A binder at this site on the DUF3872 domain-containing protein faced a mixed chemical problem. The surface was largely strand, with arginines and glutamates lying among histidine, aromatic and aliphatic side chains. Covering it meant finding partners for charged groups while also fitting the greasy patches between them. No binding measurements enter this account, and every structure and effect is a computed prediction.

Target sequence: MKLFFIIHFFLVAAIYGCRDAKPVLIQEFIPGTYIRFSSHELGKEHDTLTISVQNENATQYKITRRWKYERTGEAPEYQLIKTAGIYRDTENLLEDMDTGDLYSFDLKQNCLFIGTIKYQML

Starting binder: MEVEEYELEFEFEDSDGRRQRVRLEVEVPEDRPPPRGVLHEFEFEDEDGRRFRFEVYADGLPDDVKFAIVIEDERTGSRQTVKIRKPR

In silico complex, binder last:
């Protein structure tokens, strides 16, 4: 009985330690739909980013942006932009290859930032 | 890209009726028009723990207005807008 308890204890500790050594990869978080909505005196702004992975090692992404702005007293404006993103693993950033914008990700808040502008994951 | 930095100083009244004074620094492109939507977002927490979100706009404003700042009290969701006039 003591030998079984000792062996079981060591196996549990080893498995537990191995799990704690591996961080969650931001690349597994990146795919999804992120939104920003604002309604105020100037108008209503909708901005939607849909990000999907393009390759198996998750270094290339497709970014689709749907932007709508209804300024007070003006007709709505629309943009649909499709671009490529390259993951920069040393900085943990996604770079938009057309604009050079850098996307940072916050897994605790379930969001991304482009510069100072926050987009919430759906 | 070339940017010009602006120091924006303004006041607003919070949801408790208290006057708040804020100073922000924003970067605006010099070599192209500003974006048509939001230019910057900031979060601010005052000494009493009140949180605010500021959205800065520079496009589509009246001719005498340089920036518009939308201020949201994050606790109540209330919003107000402060306009920064152009210099004479």
């Amino acid at each position: 009985m003591k030998l079984f308890f000792i062996i079981h204890f060591f196996l549990v500790a080893a498995i537990y330690g191995c799990r704690d050594a591996k961080p969650v990869l931001i690349q597994e978080f990146i795919p999804g739909t992120y939104i920003r909505f604002s309604s105020h005196e100037l108008g209503k702004e909708h901005d939607t980013l849909t990000i999907s992975v393009q390759n198996e090692n998750a270094t290339q992404y497709k970014i689709t942006r749907r932007w709508k702005y209804e300024r007070t007293g003006e007709a709505p404006e629309y943009q649909l932009i499709k671009t490529a993103g390259i993951y920069r693993d040393t900085e943990n950033l996604l770079e938009d290859m057309d604009t050079g914008d850098l996307y940072s990700f916050d897994l605790k808040q379930n969001c991304l930032f482009i510069g100072t502008i926050k987009y919430q994951m759906l | 890209m070339e940017v010009e930095e602006y120091e924006l100083e303004f006041e607003f009244e919070d949801s408790d009726g208290r006057r708040q004074r804020v100073r922000l620094e924003v970067e605006v492109p010099e070599d192209r028009p500003p974006p048509r939507g939001v230019l910057h977002e900031f979060e601010f927490e005052d000494e009493d723990g009140r949180r605010f979100r500021f959205e800065v706009y520079a496009d589509g404003l009246p001719d005498d207005v340089k920036f518009a700042i939308v201020i949201e009290d994050e606790r109540t969701g209330s919003r107000q807008t402060v306009k920064i006039r152009k210099p004479r």

Every swap below names a binder residue, and each mutant was made from and compared with the working design, the best so far.

Taken together, p.Glu55Ser and p.Asp59Tyr were predicted to bind the target far less tightly than the starting design. Glu55, on binder strand 4, had formed a salt bridge with target Arg36 and a hydrogen bond with target Ser38, while Asp59, in the following loop, had paired with target Arg71. The mutant had no reliable pose, plausibly because neutral side chains could not replace those charge pairs.

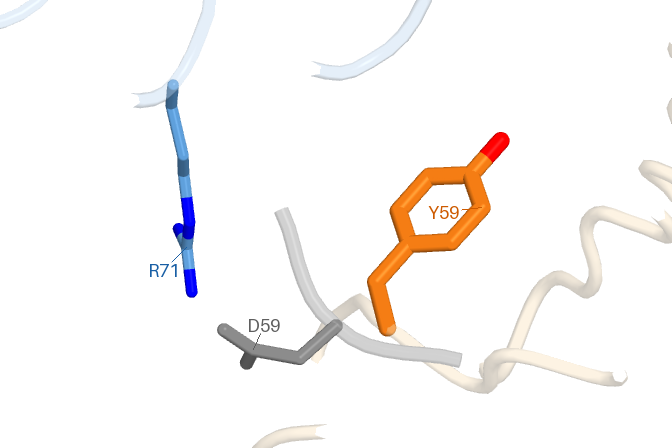
p.Asp59Tyr overlaid on the earlier pose near target Arg71, with the old side chain gray, the new one orange and target residues blue. These views use one predicted model apiece and draw its polar contacts as dashes; the text goes by what most predictions agree on, which may be fewer bonds.

The p.Glu55Arg, p.Leu61Phe and p.Arg79Ala swaps sharply reduced predicted affinity, leaving no dependable complex. Loop residue Leu61 had rested on target Leu42, and Arg79 on strand 6 had hydrogen-bonded to target Ser38. Arginine at 55 would face target Arg36 with a like charge, a plausible problem, though the other swaps could have contributed.

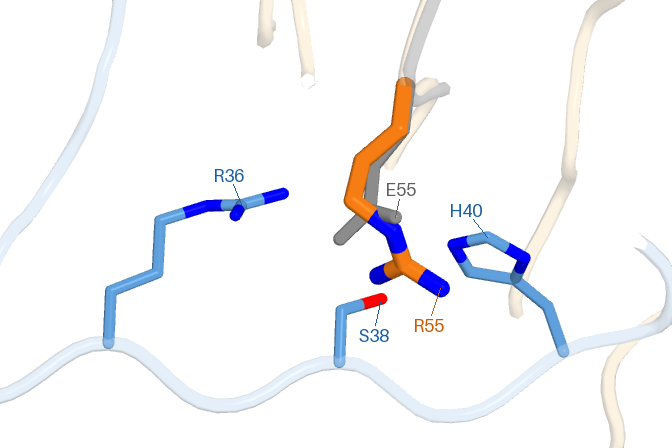
p.Glu55Arg overlaid on the earlier pose near target Arg36, Ser38 and His40.

I'd call p.Arg36Thr with p.Leu39Ile and p.Tyr57Arg a heavy loser for predicted binding. The binder's loop residue Arg36 had lain against target Trp67, paired with Glu77 and made a backbone hydrogen bond to Arg71, despite their like charges. Tyr57 on strand 4 had hydrogen-bonded to target Arg36, His40 and Glu45 and packed against His40 and Leu42. Leu39 on strand 3 had only grazed the target. No convincing pose emerged, perhaps because two well-connected side chains went at once.

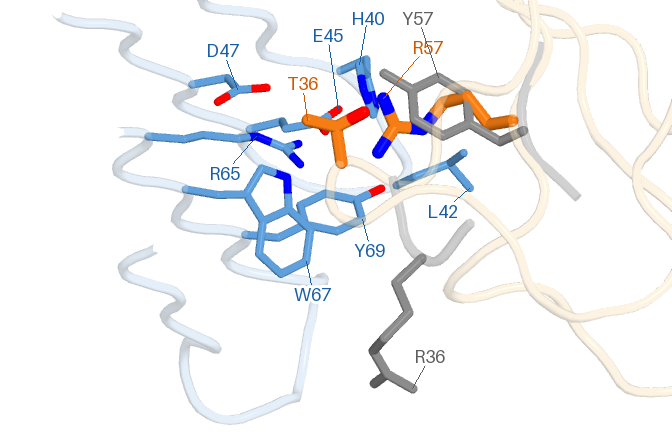
p.Tyr57Arg and p.Arg36Thr overlaid on the earlier pose near target His40, Leu42, Glu45 and Trp67.

The thing to know about p.Leu39Ile with p.Lys66Glu is that it greatly weakened the modelled interaction. Leu39 had merely brushed target Thr116 and Ile117, and Lys66 on strand 5 had no lasting contact, so the old contacts did not explain why docking became uncertain.

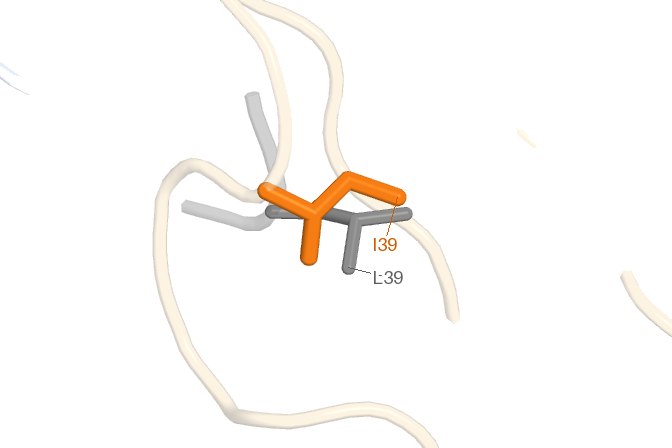
p.Leu39Ile overlaid on the earlier pose, with no target residue close enough to draw.

Combining p.Arg36Lys, p.Val38Leu and p.Glu41Asn yielded a binder expected to grip much less firmly, with no trustworthy pose. Val38, in a loop, had nestled against target Arg36 and Ile117 and bonded through its backbone to Glu45. Binder Glu41, on strand 3, had packed on that same arginine and isoleucine, salt-bridged the arginine and made backbone-mediated bonds to target Thr116 and Lys118. These modest-looking swaps traded a flat guanidinium for an amine, added bulk and erased a charge, any of which might have mattered.

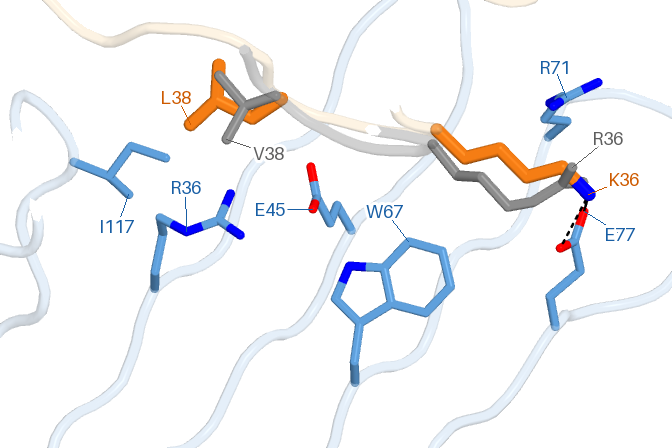
p.Arg36Lys and p.Val38Leu beside target Arg36, Glu45, Trp67, Glu77 and Ile117.

With p.Arg36Met and p.Tyr57Leu, the complex was predicted to form far less readily, and the binder could not be placed with confidence. Methionine cannot form a salt bridge with target Glu77, and leucine lacks tyrosine's ring and hydroxyl. Hydrophobic bulk alone apparently did not serve at this pair of positions.

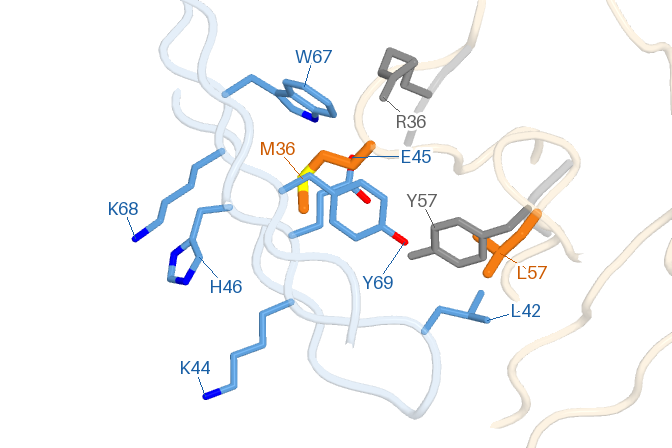
p.Arg36Met and p.Tyr57Leu overlaid on the earlier pose near target Leu42, Glu45, Trp67 and Tyr69.

As a set, p.Leu39Phe, p.Glu55Arg and p.Tyr57Phe gave much looser predicted binding than the working design. Phenylalanine kept the ring at 57 but gave up its hydrogen-bonding hydroxyl. Because position 55 also reversed charge and position 39 grew, the loss of a credible pose could not be pinned on that hydroxyl.

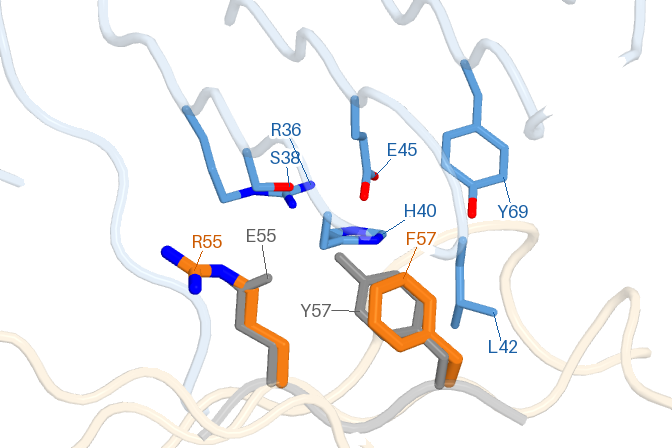
p.Tyr57Phe and p.Glu55Arg beside target Arg36, Ser38, His40, Leu42 and Glu45.

The p.His40Tyr, p.Glu41Arg and p.Arg79Phe swaps cut computed affinity steeply, and no settled pose remained. Binder His40, on strand 3, had hydrogen-bonded to target Thr116. Arginine at 41 would probably repel target Arg36, and phenylalanine at 79 had no polar group for target Ser38.

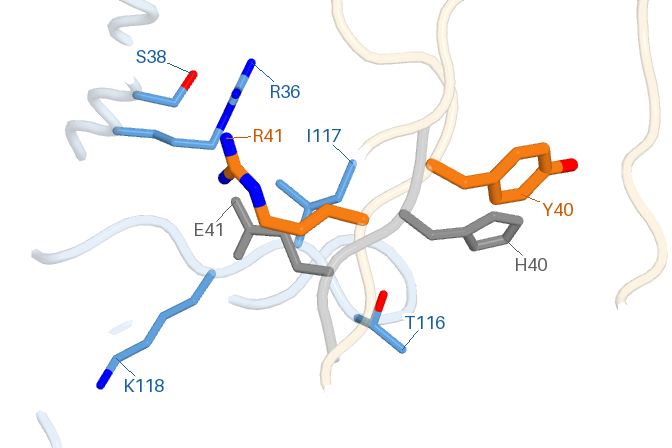
p.Glu41Arg and p.His40Tyr beside target Arg36, Thr116, Ile117 and Lys118.

I'd call p.Ala58Leu with p.Arg79Gln a big winner for predicted binding, and this mutant became the working design. Gln79 exchanged arginine's hydrogen bond to target Ser38 for one to the backbone of Ser39, and it packed against target His40. A shorter, neutral amide may suit a spot close to the target's histidine and Arg36. Loop position 58 made no stable contact before or after, though it could have acted through the binder's shape.

Elsewhere, binder Arg32 gained a salt bridge to target Asp101 and a hydrogen bond to the Thr99 backbone. Binder Val70 took over from Leu61 against target Leu42. Binder Glu41 lost its bond to target Lys118, and binder Thr81 stopped packing on target Glu41. Neither swap could be credited alone for this readjustment.

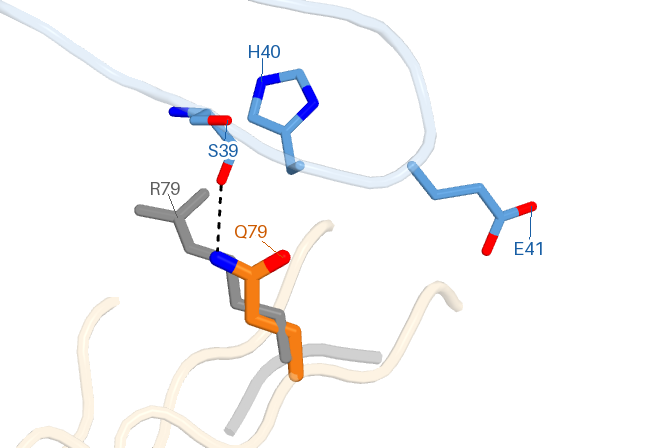
p.Arg79Gln near target Ser39, His40 and Glu41, with the old binder overlaid on the new pose.

The thing to know about p.Pro33Asn, p.Pro34Ala and p.Leu39Ile is that together they severely weakened the predicted interaction, leaving the pose unresolved. Neither proline had held a target contact, and Leu39 had hardly any. Removing both prolines might have loosened the loop bearing binder Arg32 and Arg36, but p.Leu39Ile, which had accompanied earlier losses, was also a suspect.

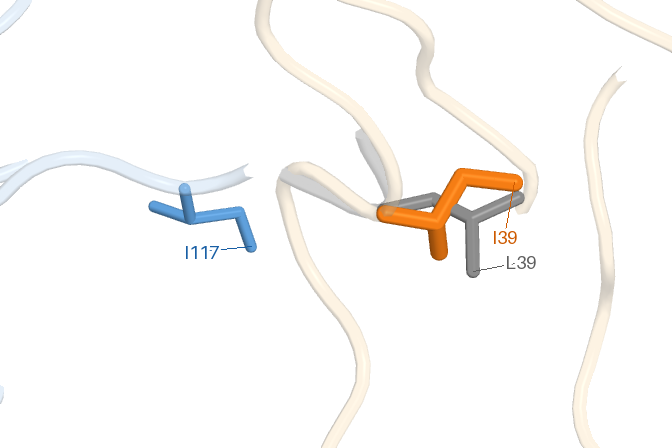
p.Leu39Ile overlaid on the earlier pose near target Ile117.

Pairing p.Arg23Asn with p.Gly37Tyr yielded a binder whose modelled grip was far weaker, without a secure placement. Arg23 on strand 2 had no regular target partner, while loop residue Gly37 had skimmed target Glu45, Trp67 and Tyr69. A large ring might have crowded that space or blocked a backbone turn open to glycine.

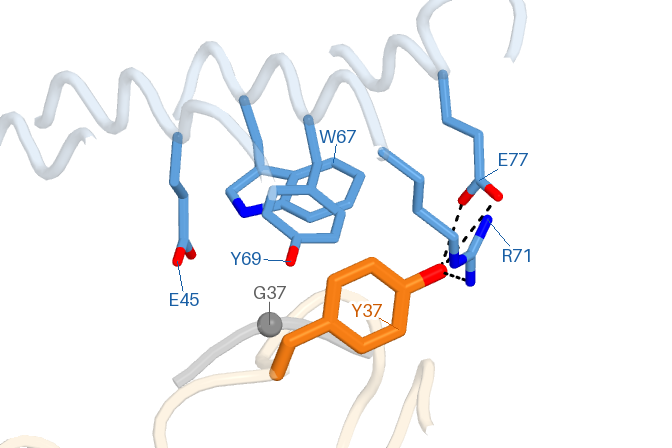
p.Gly37Tyr beside target Glu45, Trp67, Tyr69 and Arg71.

Once the binder carried p.Val22Phe and p.Gly60Glu, its complex was expected to form much less readily, and no firm pose was found. Val22 on strand 2 had made no sustained contact, and Gly60 had just reached target Arg71. Glutamate might seem a natural partner for that arginine, but replacing glycine could have strained the loop holding Asp59, or phenylalanine could have disturbed the fold.

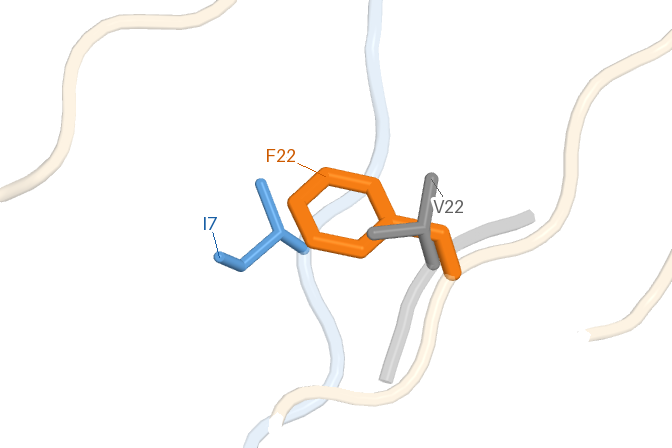
p.Val22Phe overlaid on the earlier pose near target Ile7.

Taken together, p.Gln20Asp, p.Leu39Tyr and p.Phe44Tyr were predicted to bind less tightly than the working design. Positions 20 and 44, on strands 2 and 3, stayed out of steady contact, and Tyr39 only brushed target Ile117. Binder Thr81 regained its packing on target Glu41, but Arg32 lost its links to target Thr99 and Asp101. That indirect loss may account for the decline.

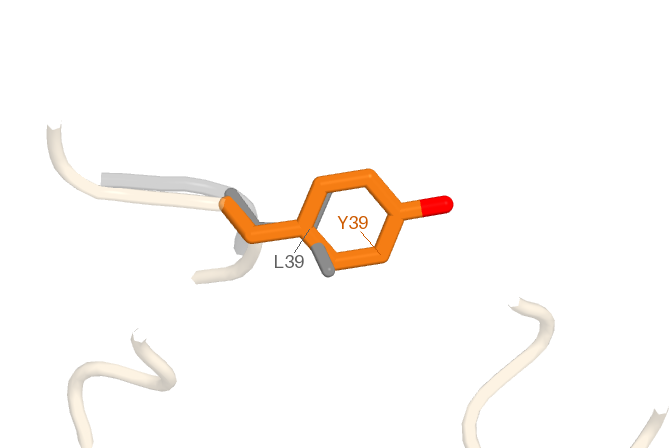
p.Leu39Tyr, with no target residue close enough to draw.

The p.Glu43Trp, p.Phe44Met and p.Gln79Leu swaps greatly lowered predicted affinity and left no reliable docking. Positions 43 and 44 on strand 3 had not engaged the target steadily. Leucine could not reproduce Gln79's hydrogen bond to the target Ser39 backbone. Every nonpolar residue tried at 79 had fared badly, although always in company.

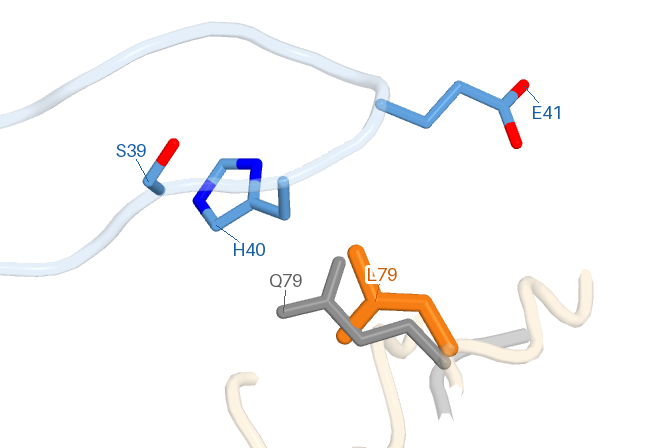
p.Gln79Leu overlaid on the earlier pose near target Ser39, His40 and Glu41.

I'd call p.Pro34Ala with p.His40Ser and p.Glu72Thr a winner for predicted binding, and all three swaps entered the working design. Ser40 gave up histidine's hydrogen bond to target Thr116 and only grazed Thr116 and Ile117. Neither Ala34 in the loop nor Thr72 on strand 5 made a lasting contact, but Tyr57 gained packing against target Tyr69. The binder may have settled slightly differently, though the contacts did not reveal which swap helped. Evidently neither Pro34 nor the histidine's bond was indispensable.

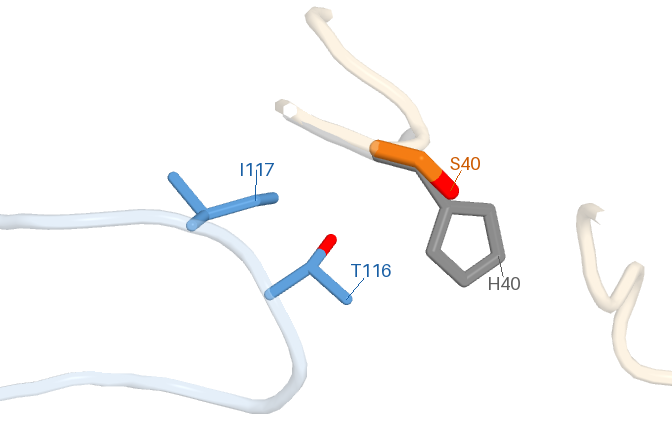
p.His40Ser beside target Thr116 and Ile117.

The thing to know about p.Glu41Lys with p.Glu55Pro is that it drastically weakened the computed interaction. Both binder glutamates had salt-bridged target Arg36, and without them no confident complex appeared. Lysine would bring a like charge to that arginine, while proline, lacking a backbone NH, could also have disrupted strand 4.

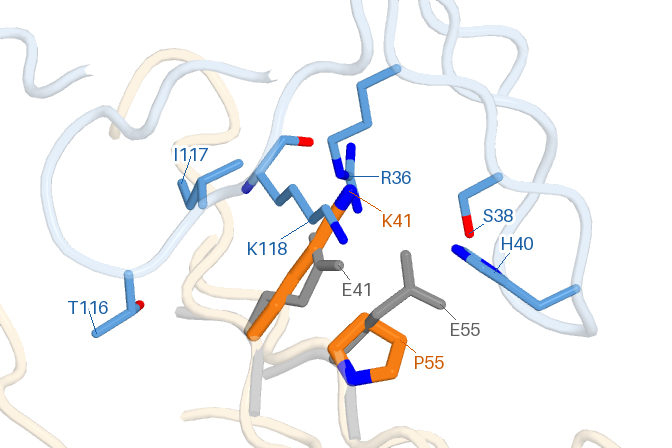
p.Glu41Lys and p.Glu55Pro overlaid on the earlier pose near target Arg36, Ser38 and Ile117.

The combination of p.Arg32Glu, p.Arg36Leu and p.Ser40Asp yielded a binder predicted to grip less firmly, and in a different pose. Glu32 lost arginine's contacts with target Thr99 and Asp101, as might be expected of an acid facing an acid, and Asp40 found no steady partner. Leu36 left target Trp67, Arg71 and Glu77 to lie against Arg66, Lys68 and Tyr78, bonding to Lys68 through its backbone. The two arginines had probably helped fix the binder's orientation.

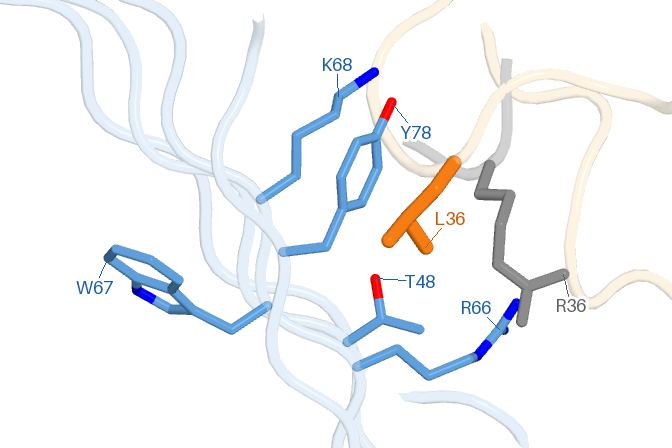
p.Arg36Leu near target Arg66, Trp67, Lys68 and Tyr78, with the old binder overlaid on the new pose.

The best design overall carried p.Pro34Ala, p.His40Ser, p.Ala58Leu, p.Glu72Thr and p.Arg79Gln. Its predicted binding was far better than the starting design's, and its interface was modelled with confidence.

Final binder: MEVEEYELEFEFEDSDGRRQRVRLEVEVPEDRPAPRGVLSEFEFEDEDGRRFRFEVYLDGLPDDVKFAIVITDERTGSQQTVKIRKPR

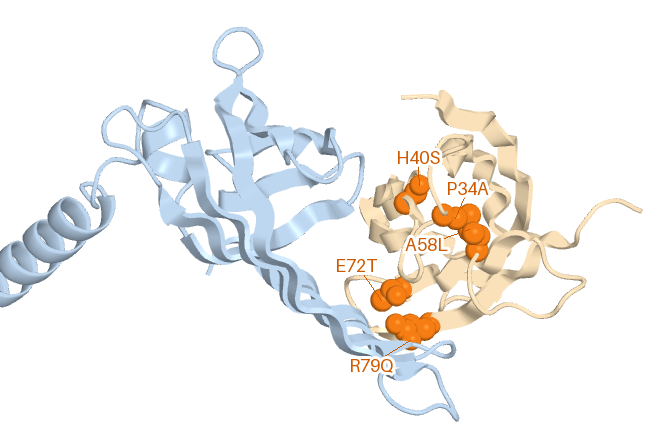
The final complex, with the target pale blue, the binder pale orange and side chains that differ from the start as orange spheres.

The predictions favored a binder that answered the target's charges: Glu41 and Glu55 for target Arg36, Asp59 for target Arg71, Arg32 for target Asp101, and the binder's Arg36 for target Glu77 and the face of Trp67. They favored Tyr57, with its ring against target His40, Leu42 and Tyr69 and hydrogen bonds to His40 and Glu45. Compact hydrophobic side chains fitted at binder 38, against target Arg36 and Ile117, and at 70, against target His40 and Leu42. Neutral polar ones fitted at 79, where glutamine reached the target Ser39 backbone, and at 81, where threonine bonded to target Glu41. Serine sufficed at binder 40.

The predictions disfavored mutants that neutralized or reversed those charges, replaced Tyr57 or Leu39, put a nonpolar residue at 79, or added large side chains at Gly37 or Gly60. Since every mutant combined swaps, these preferences remain inferences about individual positions.